The starting design, a minibinder of 90 residues, lay against a bacterial mRNA interferase, meeting it mainly through its second and third helices and the loop that follows them. All structures and effects described here came from computation, not from experiment.

Target sequence: MLRGQIWLYRADPTVGDEIGKTRPCVIVSNDEIGVLRLKVVVPITGWSDVFAKIPWMVRIEPTSENGLSKLSVADGFQVRSVSEQRLIKQVGTVSEETIQELGLALAVVLNI

Starting design: GEEILSKEEAKELLKSMGFSEESQRMLKREADLLNEVGLSPEEQAEVMVASGQVSEKYKEEIVKVFKVFMKEYKELKKFLKEVKGEDFNQ

Here is the predicted structure of the unmutated complex.
Amino acid sequence: MLRGQIWLYRADPTVGDEIGKTRPCVIVSNDEIGVLRLKVVVPITGWSDVFAKIPWMVRIEPTSENGLSKLSVADGFQVRSVSEQRLIKQVGTVSEETIQELGLALAVVLNI
Amino acid sequence: GEEILSKEEAKELLKSMGFSEESQRMLKREADLLNEVGLSPEEQAEVMVASGQVSEKYKEEIVKVFKVFMKEYKELKKFLKEVKGEDFNQ
Repeated sequence: MLRGQIWLYRADPTVGDEIGKTRPCVIVSNDEIGVLRLKVVVPITGWSDVFAKIPWMVRIEPTSENGLSKLSVADGFQVRSVSEQRLIKQVGTVSEETIQELGLALAVVLNI
Repeated sequence: GEEILSKEEAKELLKSMGFSEESQRMLKREADLLNEVGLSPEEQAEVMVASGQVSEKYKEEIVKVFKVFMKEYKELKKFLKEVKGEDFNQ
């Protein structure tokens, strides 16, 4: 489990739904930090045009390397710490450019 | 014109949808940022549904909540401009 990898993870339920679902996420935490067996992840969902001007929404086009099947978004506002036990399997890896964009999105969310 | 809920009515509506107090505070912070971006309450509701934060069945209810948050946001900005003469909370 390394920074930049896309993994399926067990997500908490959406407000209004009682059952959580398996969803893709990108690992953004530093690989040298892992004493607590936690990863910091950014959830991924399907793209919507309403996201286009939101600065913490990172567009991800599907590629063979990232393993996504459709145009997607990584939602920096939903950044969270998860147990490694919730990470089920690797789907792929995002480009270095996408990792840089995620860093900028998180900087907006964290006001740094 | 559409009717706008009171702050207390909006909190009760969020509770009935399953928002904890912490989740309500996080939703308000996100709404404030989306107001800075310039999204309408309806667009903000679309963001919540499309990003998987709120079930589509609650889309109309969450619009009512975002109208309350937008009113509070605008009132705070107006107050800060009158007191400070510029944007205070940058």

The two helices covered a largely hydrophobic surface formed by the target's Val50, Phe51, Ile54, Trp56 and Phe77, with Lys53 and Gln78 alongside. The binder's loop from Gly52 to Tyr58 ran beside the target's loop from Thr14 to Gly16 and was joined to it by hydrogen bonds involving the main chains. The binder's Phe19 also rested on the target's Val15. Each variant was compared with its parent, the best design up to that point.

The first substitution, L39F, altered a leucine between the binder's second and third helices that packed on the target's Ile54. Placed in the parent, it was predicted to leave binding about where it was. The phenylalanine kept that contact and also reached the target's Val50 and Lys53. There was evidently room for a ring, but touching more residues brought no clear advantage, and the leucine stayed.

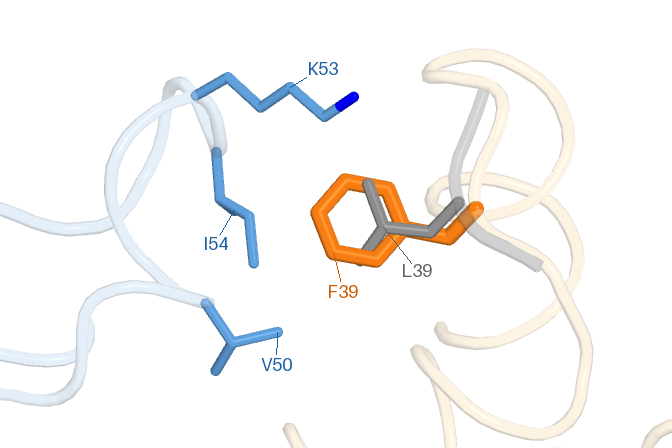
L39F beside the target's Val50, Lys53 and Ile54, with the old side chain in gray, the new one in orange and target residues in blue. These views use one predicted model apiece and draw its polar contacts as dashes; the description keeps to bonds found in a majority of the models.

In the binder's second helix, Leu34 lay against the target's Ile54 and Trp56. Swapped into the parent, L34N severely impaired predicted binding, and the variant could not be placed on the target with confidence. Asparagine is close to leucine in size, but its amide needs hydrogen-bond partners, which this nonpolar surface was probably unable to supply.

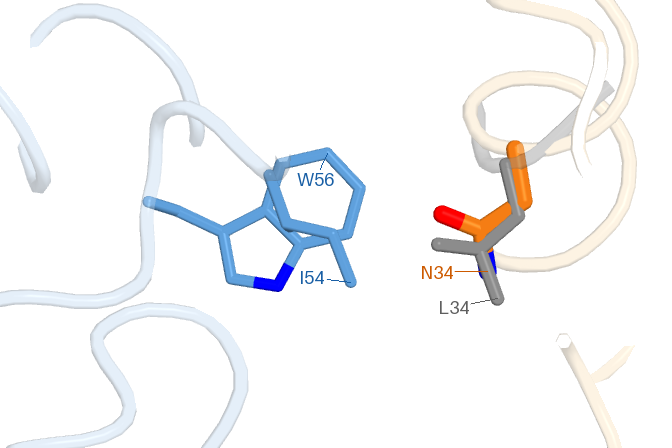
L34N, laid onto the parent's pose, with the target's Ile54 and Trp56.

S51A removed the hydroxyl from a serine in the third helix that packed on the target's Phe51 and hydrogen-bonded through its backbone to the target's Gln78. The computed verdict was reduced binding, with no reliable pose. Alanine has the same backbone groups, so that bond does not readily explain the loss. The hydroxyl may have suited a site where nonpolar and polar surfaces meet.

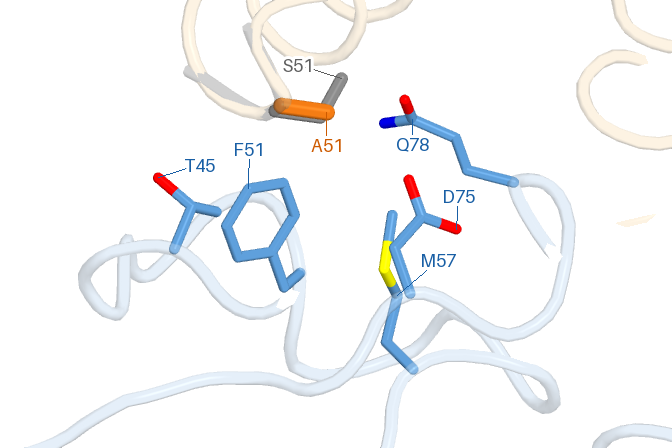
S51A among the target's Thr45, Phe51, Met57, Asp75 and Gln78.

The binder's Val37, in the second helix, rested against the target's Lys53. Where V37H was made, predicted affinity fell steeply, and the binder's position became uncertain. A compact aliphatic group can lie along the hydrocarbon stem of a lysine, whereas the larger, more polar imidazole may have fitted poorly.

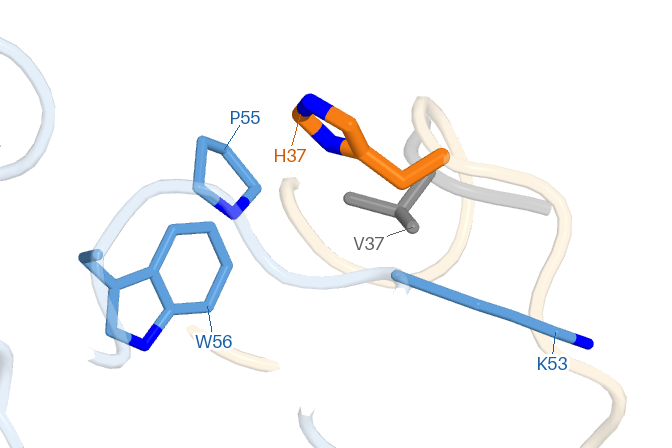
V37H near the target's Lys53, Pro55 and Trp56.

E43Q neutralized a glutamate in the third helix that packed on the target's Val50. It appeared from the models to leave affinity essentially unchanged. Glutamine made the same contact, which suggests that the carbon chain common to both residues did the packing and the charge mattered little. The parent was retained.

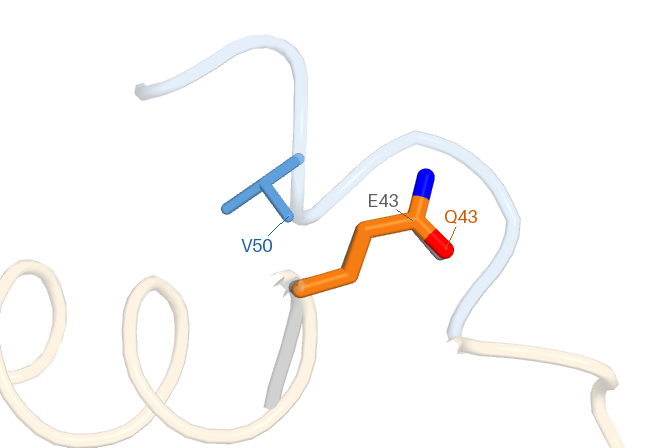
E43Q next to the target's Val50.

In the loop after the third helix, the binder's Lys57 packed on the target's Gly16 and hydrogen-bonded to its backbone. Introduced into the parent, K57N shifted predicted binding very unfavorably, leaving no dependable model of the complex. Asparagine can also donate a hydrogen bond, but it was perhaps too short to reach the same partner.

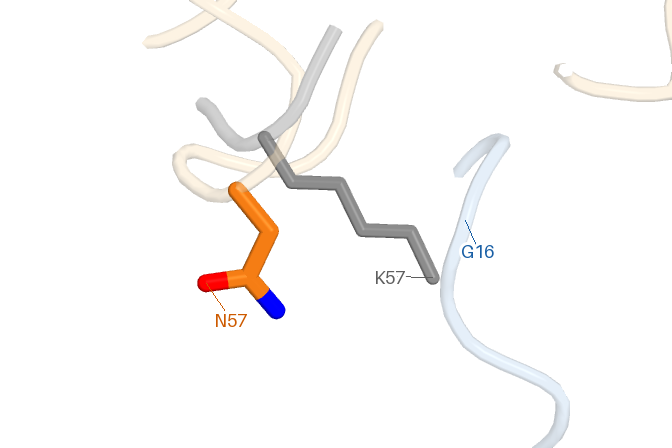
K57N and the target's Gly16.

S51N put an amide in place of the binder's serine beside the target's Phe51 and Gln78. This exchange greatly weakened computed binding, more than alanine had, and no convincing pose emerged. Polarity alone was therefore not enough. Taken together, the two variants suggest a confined site that favored both the small size of serine and its hydroxyl.

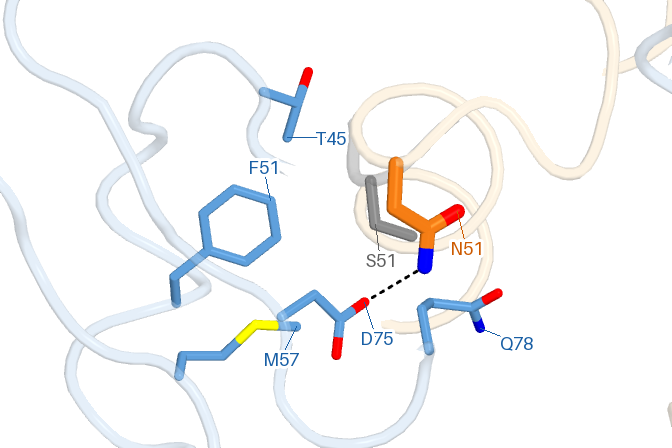
S51N with the target's Thr45, Phe51, Met57, Asp75 and Gln78.

The binder's Gln53 formed a main-chain hydrogen bond with the target's Val15 and packed on its Gln78. The predicted verdict on Q53Y was much poorer binding, and the arrangement of the complex was left in doubt. Although tyrosine could in principle make the same bond, accommodating its rigid ring may have pushed the two loops out of alignment.

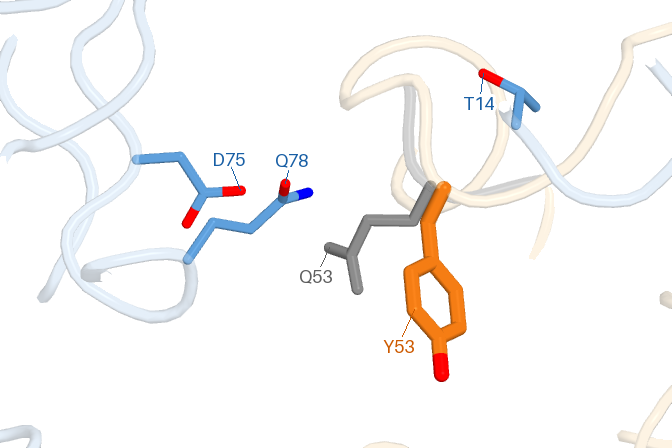
Q53Y near the target's Thr14, Asp75 and Gln78.

The neighboring binder residue, Val54, only grazed the target's Thr14 and Val15. With V54N, modelled affinity dropped sharply, and the binder found no well-defined position. Such slight contacts do not account for so large an effect. The valine may have helped to hold the binder's own loop in shape.

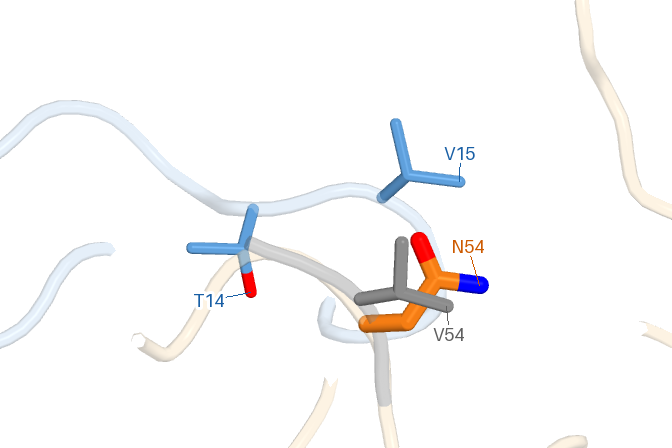
V54N beside the target's Thr14 and Val15.

Y58S removed a ring from the binder's loop that lay on the target's Gly16. Affinity appeared far lower in the prediction, which gave no trustworthy pose. Glycine leaves its backbone exposed, so a flat aromatic group can settle closely against it. Serine probably offered too little surface to do the same.

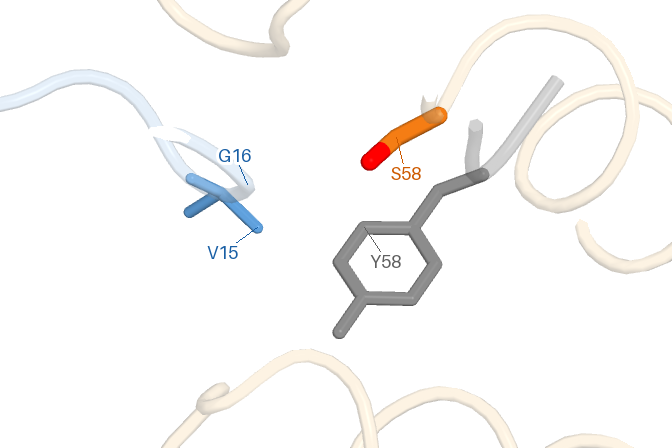
Y58S with the target's Val15 and Gly16.

Glu46, in the binder's third helix, was another glutamate that packed on the target's Val50. When placed in the parent, E46Y moved predicted binding strongly in the unfavorable direction, and the docking became unreliable. A ring might seem a natural partner for valine, and the contacts do not explain the loss. Either added bulk or the missing charge could have been responsible.

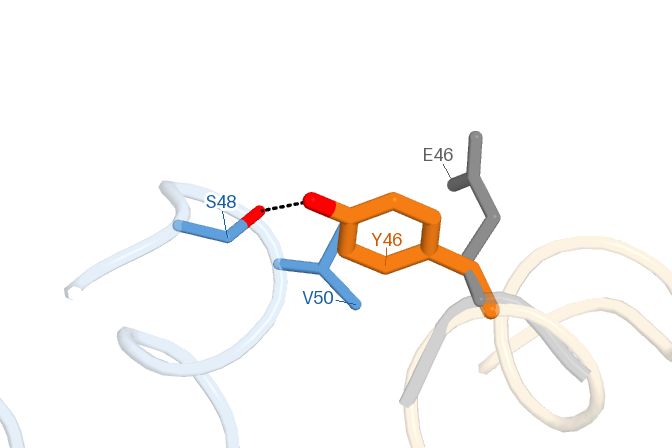
E46Y near the target's Ser48 and Val50.

The binder's Val47, in the same helix, nestled among the target's Val50, Phe51 and Ile54. Swapped into the parent, V47F badly impaired computed binding, and the complex could not be modelled with assurance. Phenylalanine preserved the hydrophobic character, so size or shape was the likely difficulty in a space that valine may already have filled.

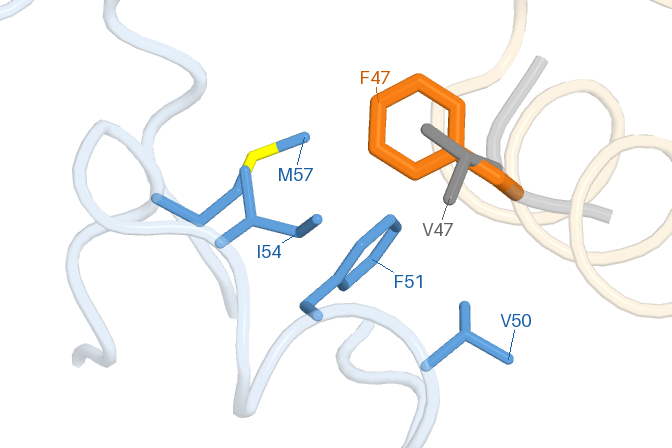
V47F among the target's Val50, Phe51, Ile54 and Met57.

M17I changed a methionine in the binder's first helix that made only glancing contact with the target's Val15 and Gly16. The computed verdict was improved binding, and this variant became the parent. Isoleucine brushed the same residues just as lightly, so the contacts offer no explanation. Its less flexible side chain may have steadied the binder's own packing near the interface.

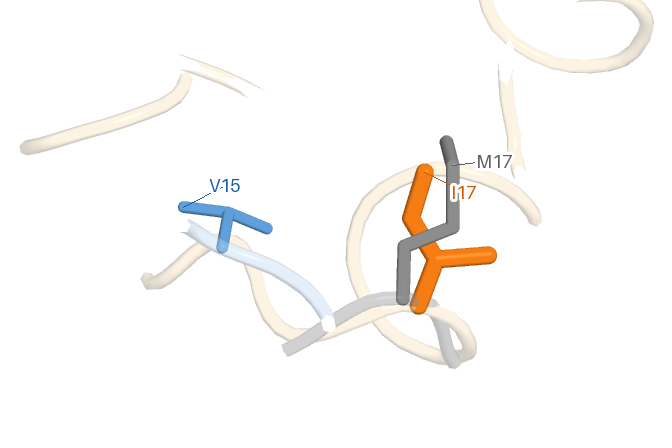
M17I beside the target's Val15.

Leu33, in the binder's second helix, packed on two aromatic residues of the target, Trp56 and Phe77. Where L33W was made in the new parent, predicted affinity declined steeply. The tryptophan still touched Trp56 but no longer packed on Phe77. Its indole was probably too large to settle against both rings.

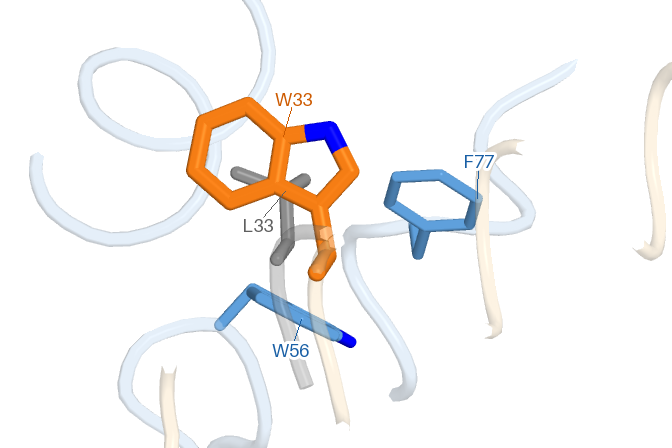
L33W with the target's Trp56 and Phe77.

L33A cut the same leucine, against the target's Trp56 and Phe77, back to a methyl group. The models indicated that this left affinity higher, and it was carried forward with M17I. Alanine maintained contact with both rings. Elsewhere, the binder's Glu30 and Gln53 gained hydrogen bonds to the target's Gln78, while the backbone bond from the binder's Ser51 to that residue disappeared. Considered with the tryptophan variant, this suggests that the site was crowded and that a smaller side chain let the helix seat more comfortably.

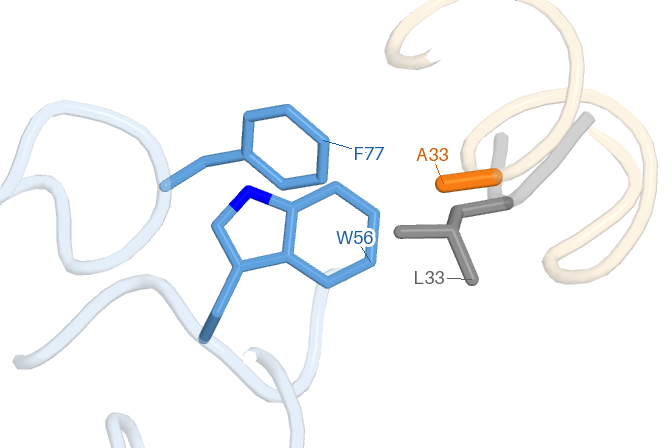
L33A with the target's Trp56 and Phe77.

V47Y introduced a phenol in place of the binder's valine that met the target's Val50, Phe51 and Ile54. Placed in the parent, it shifted predicted binding heavily for the worse, and no credible pose was obtained. As with phenylalanine, the ring was probably too bulky, and its hydroxyl would have been costly to bury among nonpolar groups.

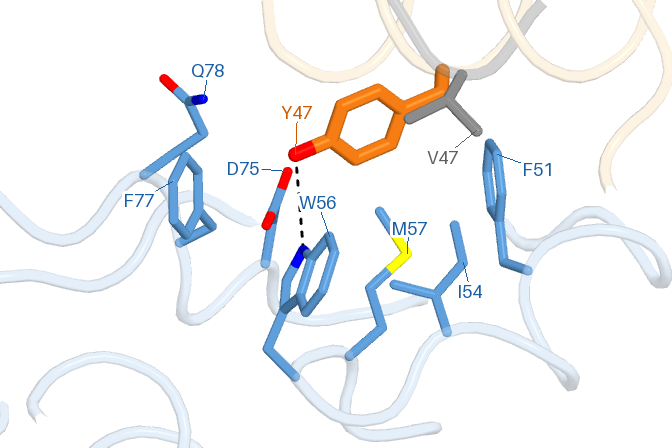
V47Y amid the target's Phe51, Ile54, Trp56, Met57, Asp75, Phe77 and Gln78.

In the parent, Glu30 of the binder's second helix packed on the target's Phe77 and hydrogen-bonded to its Gln78, but also lay close to the negative charge of its Asp75. Swapped in, E30Q boosted predicted binding and was kept. Glutamine still packed on Phe77. The hydrogen bonds from binder positions 30 and 53 to Gln78 were lost, and the one from the Ser51 backbone returned. The gain most likely came from relieving repulsion with Asp75 while preserving the side chain's shape.

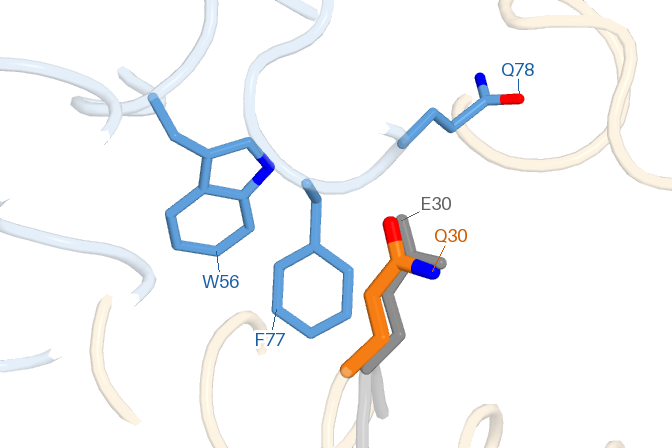
E30Q near the target's Trp56, Phe77 and Gln78.

The best design overall combined M17I, L33A and E30Q. It had a confidently modelled interface and was predicted to bind far better than the starting design.

Final design: GEEILSKEEAKELLKSIGFSEESQRMLKRQADALNEVGLSPEEQAEVMVASGQVSEKYKEEIVKVFKVFMKEYKELKKFLKEVKGEDFNQ

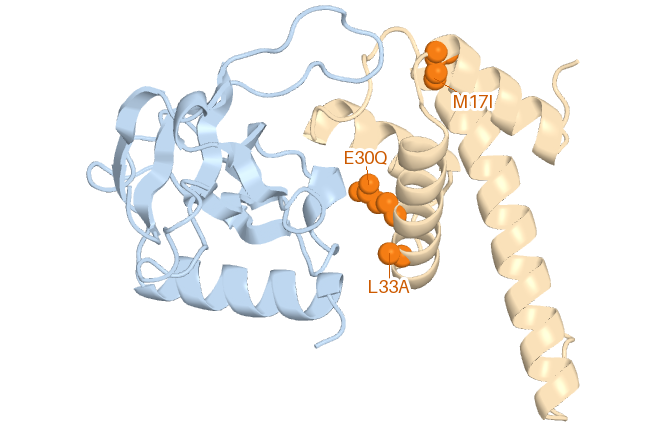
The whole final complex, with the target in pale blue, the binder in pale orange and the side chains that differ from the start as orange spheres.

Against this target, the predictions favored compact nonpolar side chains over the hydrophobic surface. Binder positions 34, 37 and 47 were best served by leucine, valine and valine, covering the target's residues from Val50 to Trp56. Position 33 preferred alanine, which in the final model packed on Trp56, while a neutral glutamine at 30 covered Phe77 without setting a like charge near Asp75. Serine was favored at 51, beside the target's Phe51 and Gln78.

The predictions also favored preserving the binder's loop along the target's Thr14 to Asp17. Main-chain hydrogen bonds from Gly52, Gln53 and Ser55 anchored it, and in the final model Ser55 also bonded to the target's Asp17. This segment did best with glutamine at 53, valine at 54, the long reach of lysine at 57 and a ring at 58 over the target's Gly16. Nearby, isoleucine was preferred to methionine at binder position 17.

Some latitude existed at binder position 39, which accepted leucine or phenylalanine, and at 43, which accepted glutamate or glutamine. The models argued against large rings at 33, 37, 46, 47 and 53, against polar replacements for the aliphatic residues at 34 and 54, and against shortening the side chains at 57 and 58.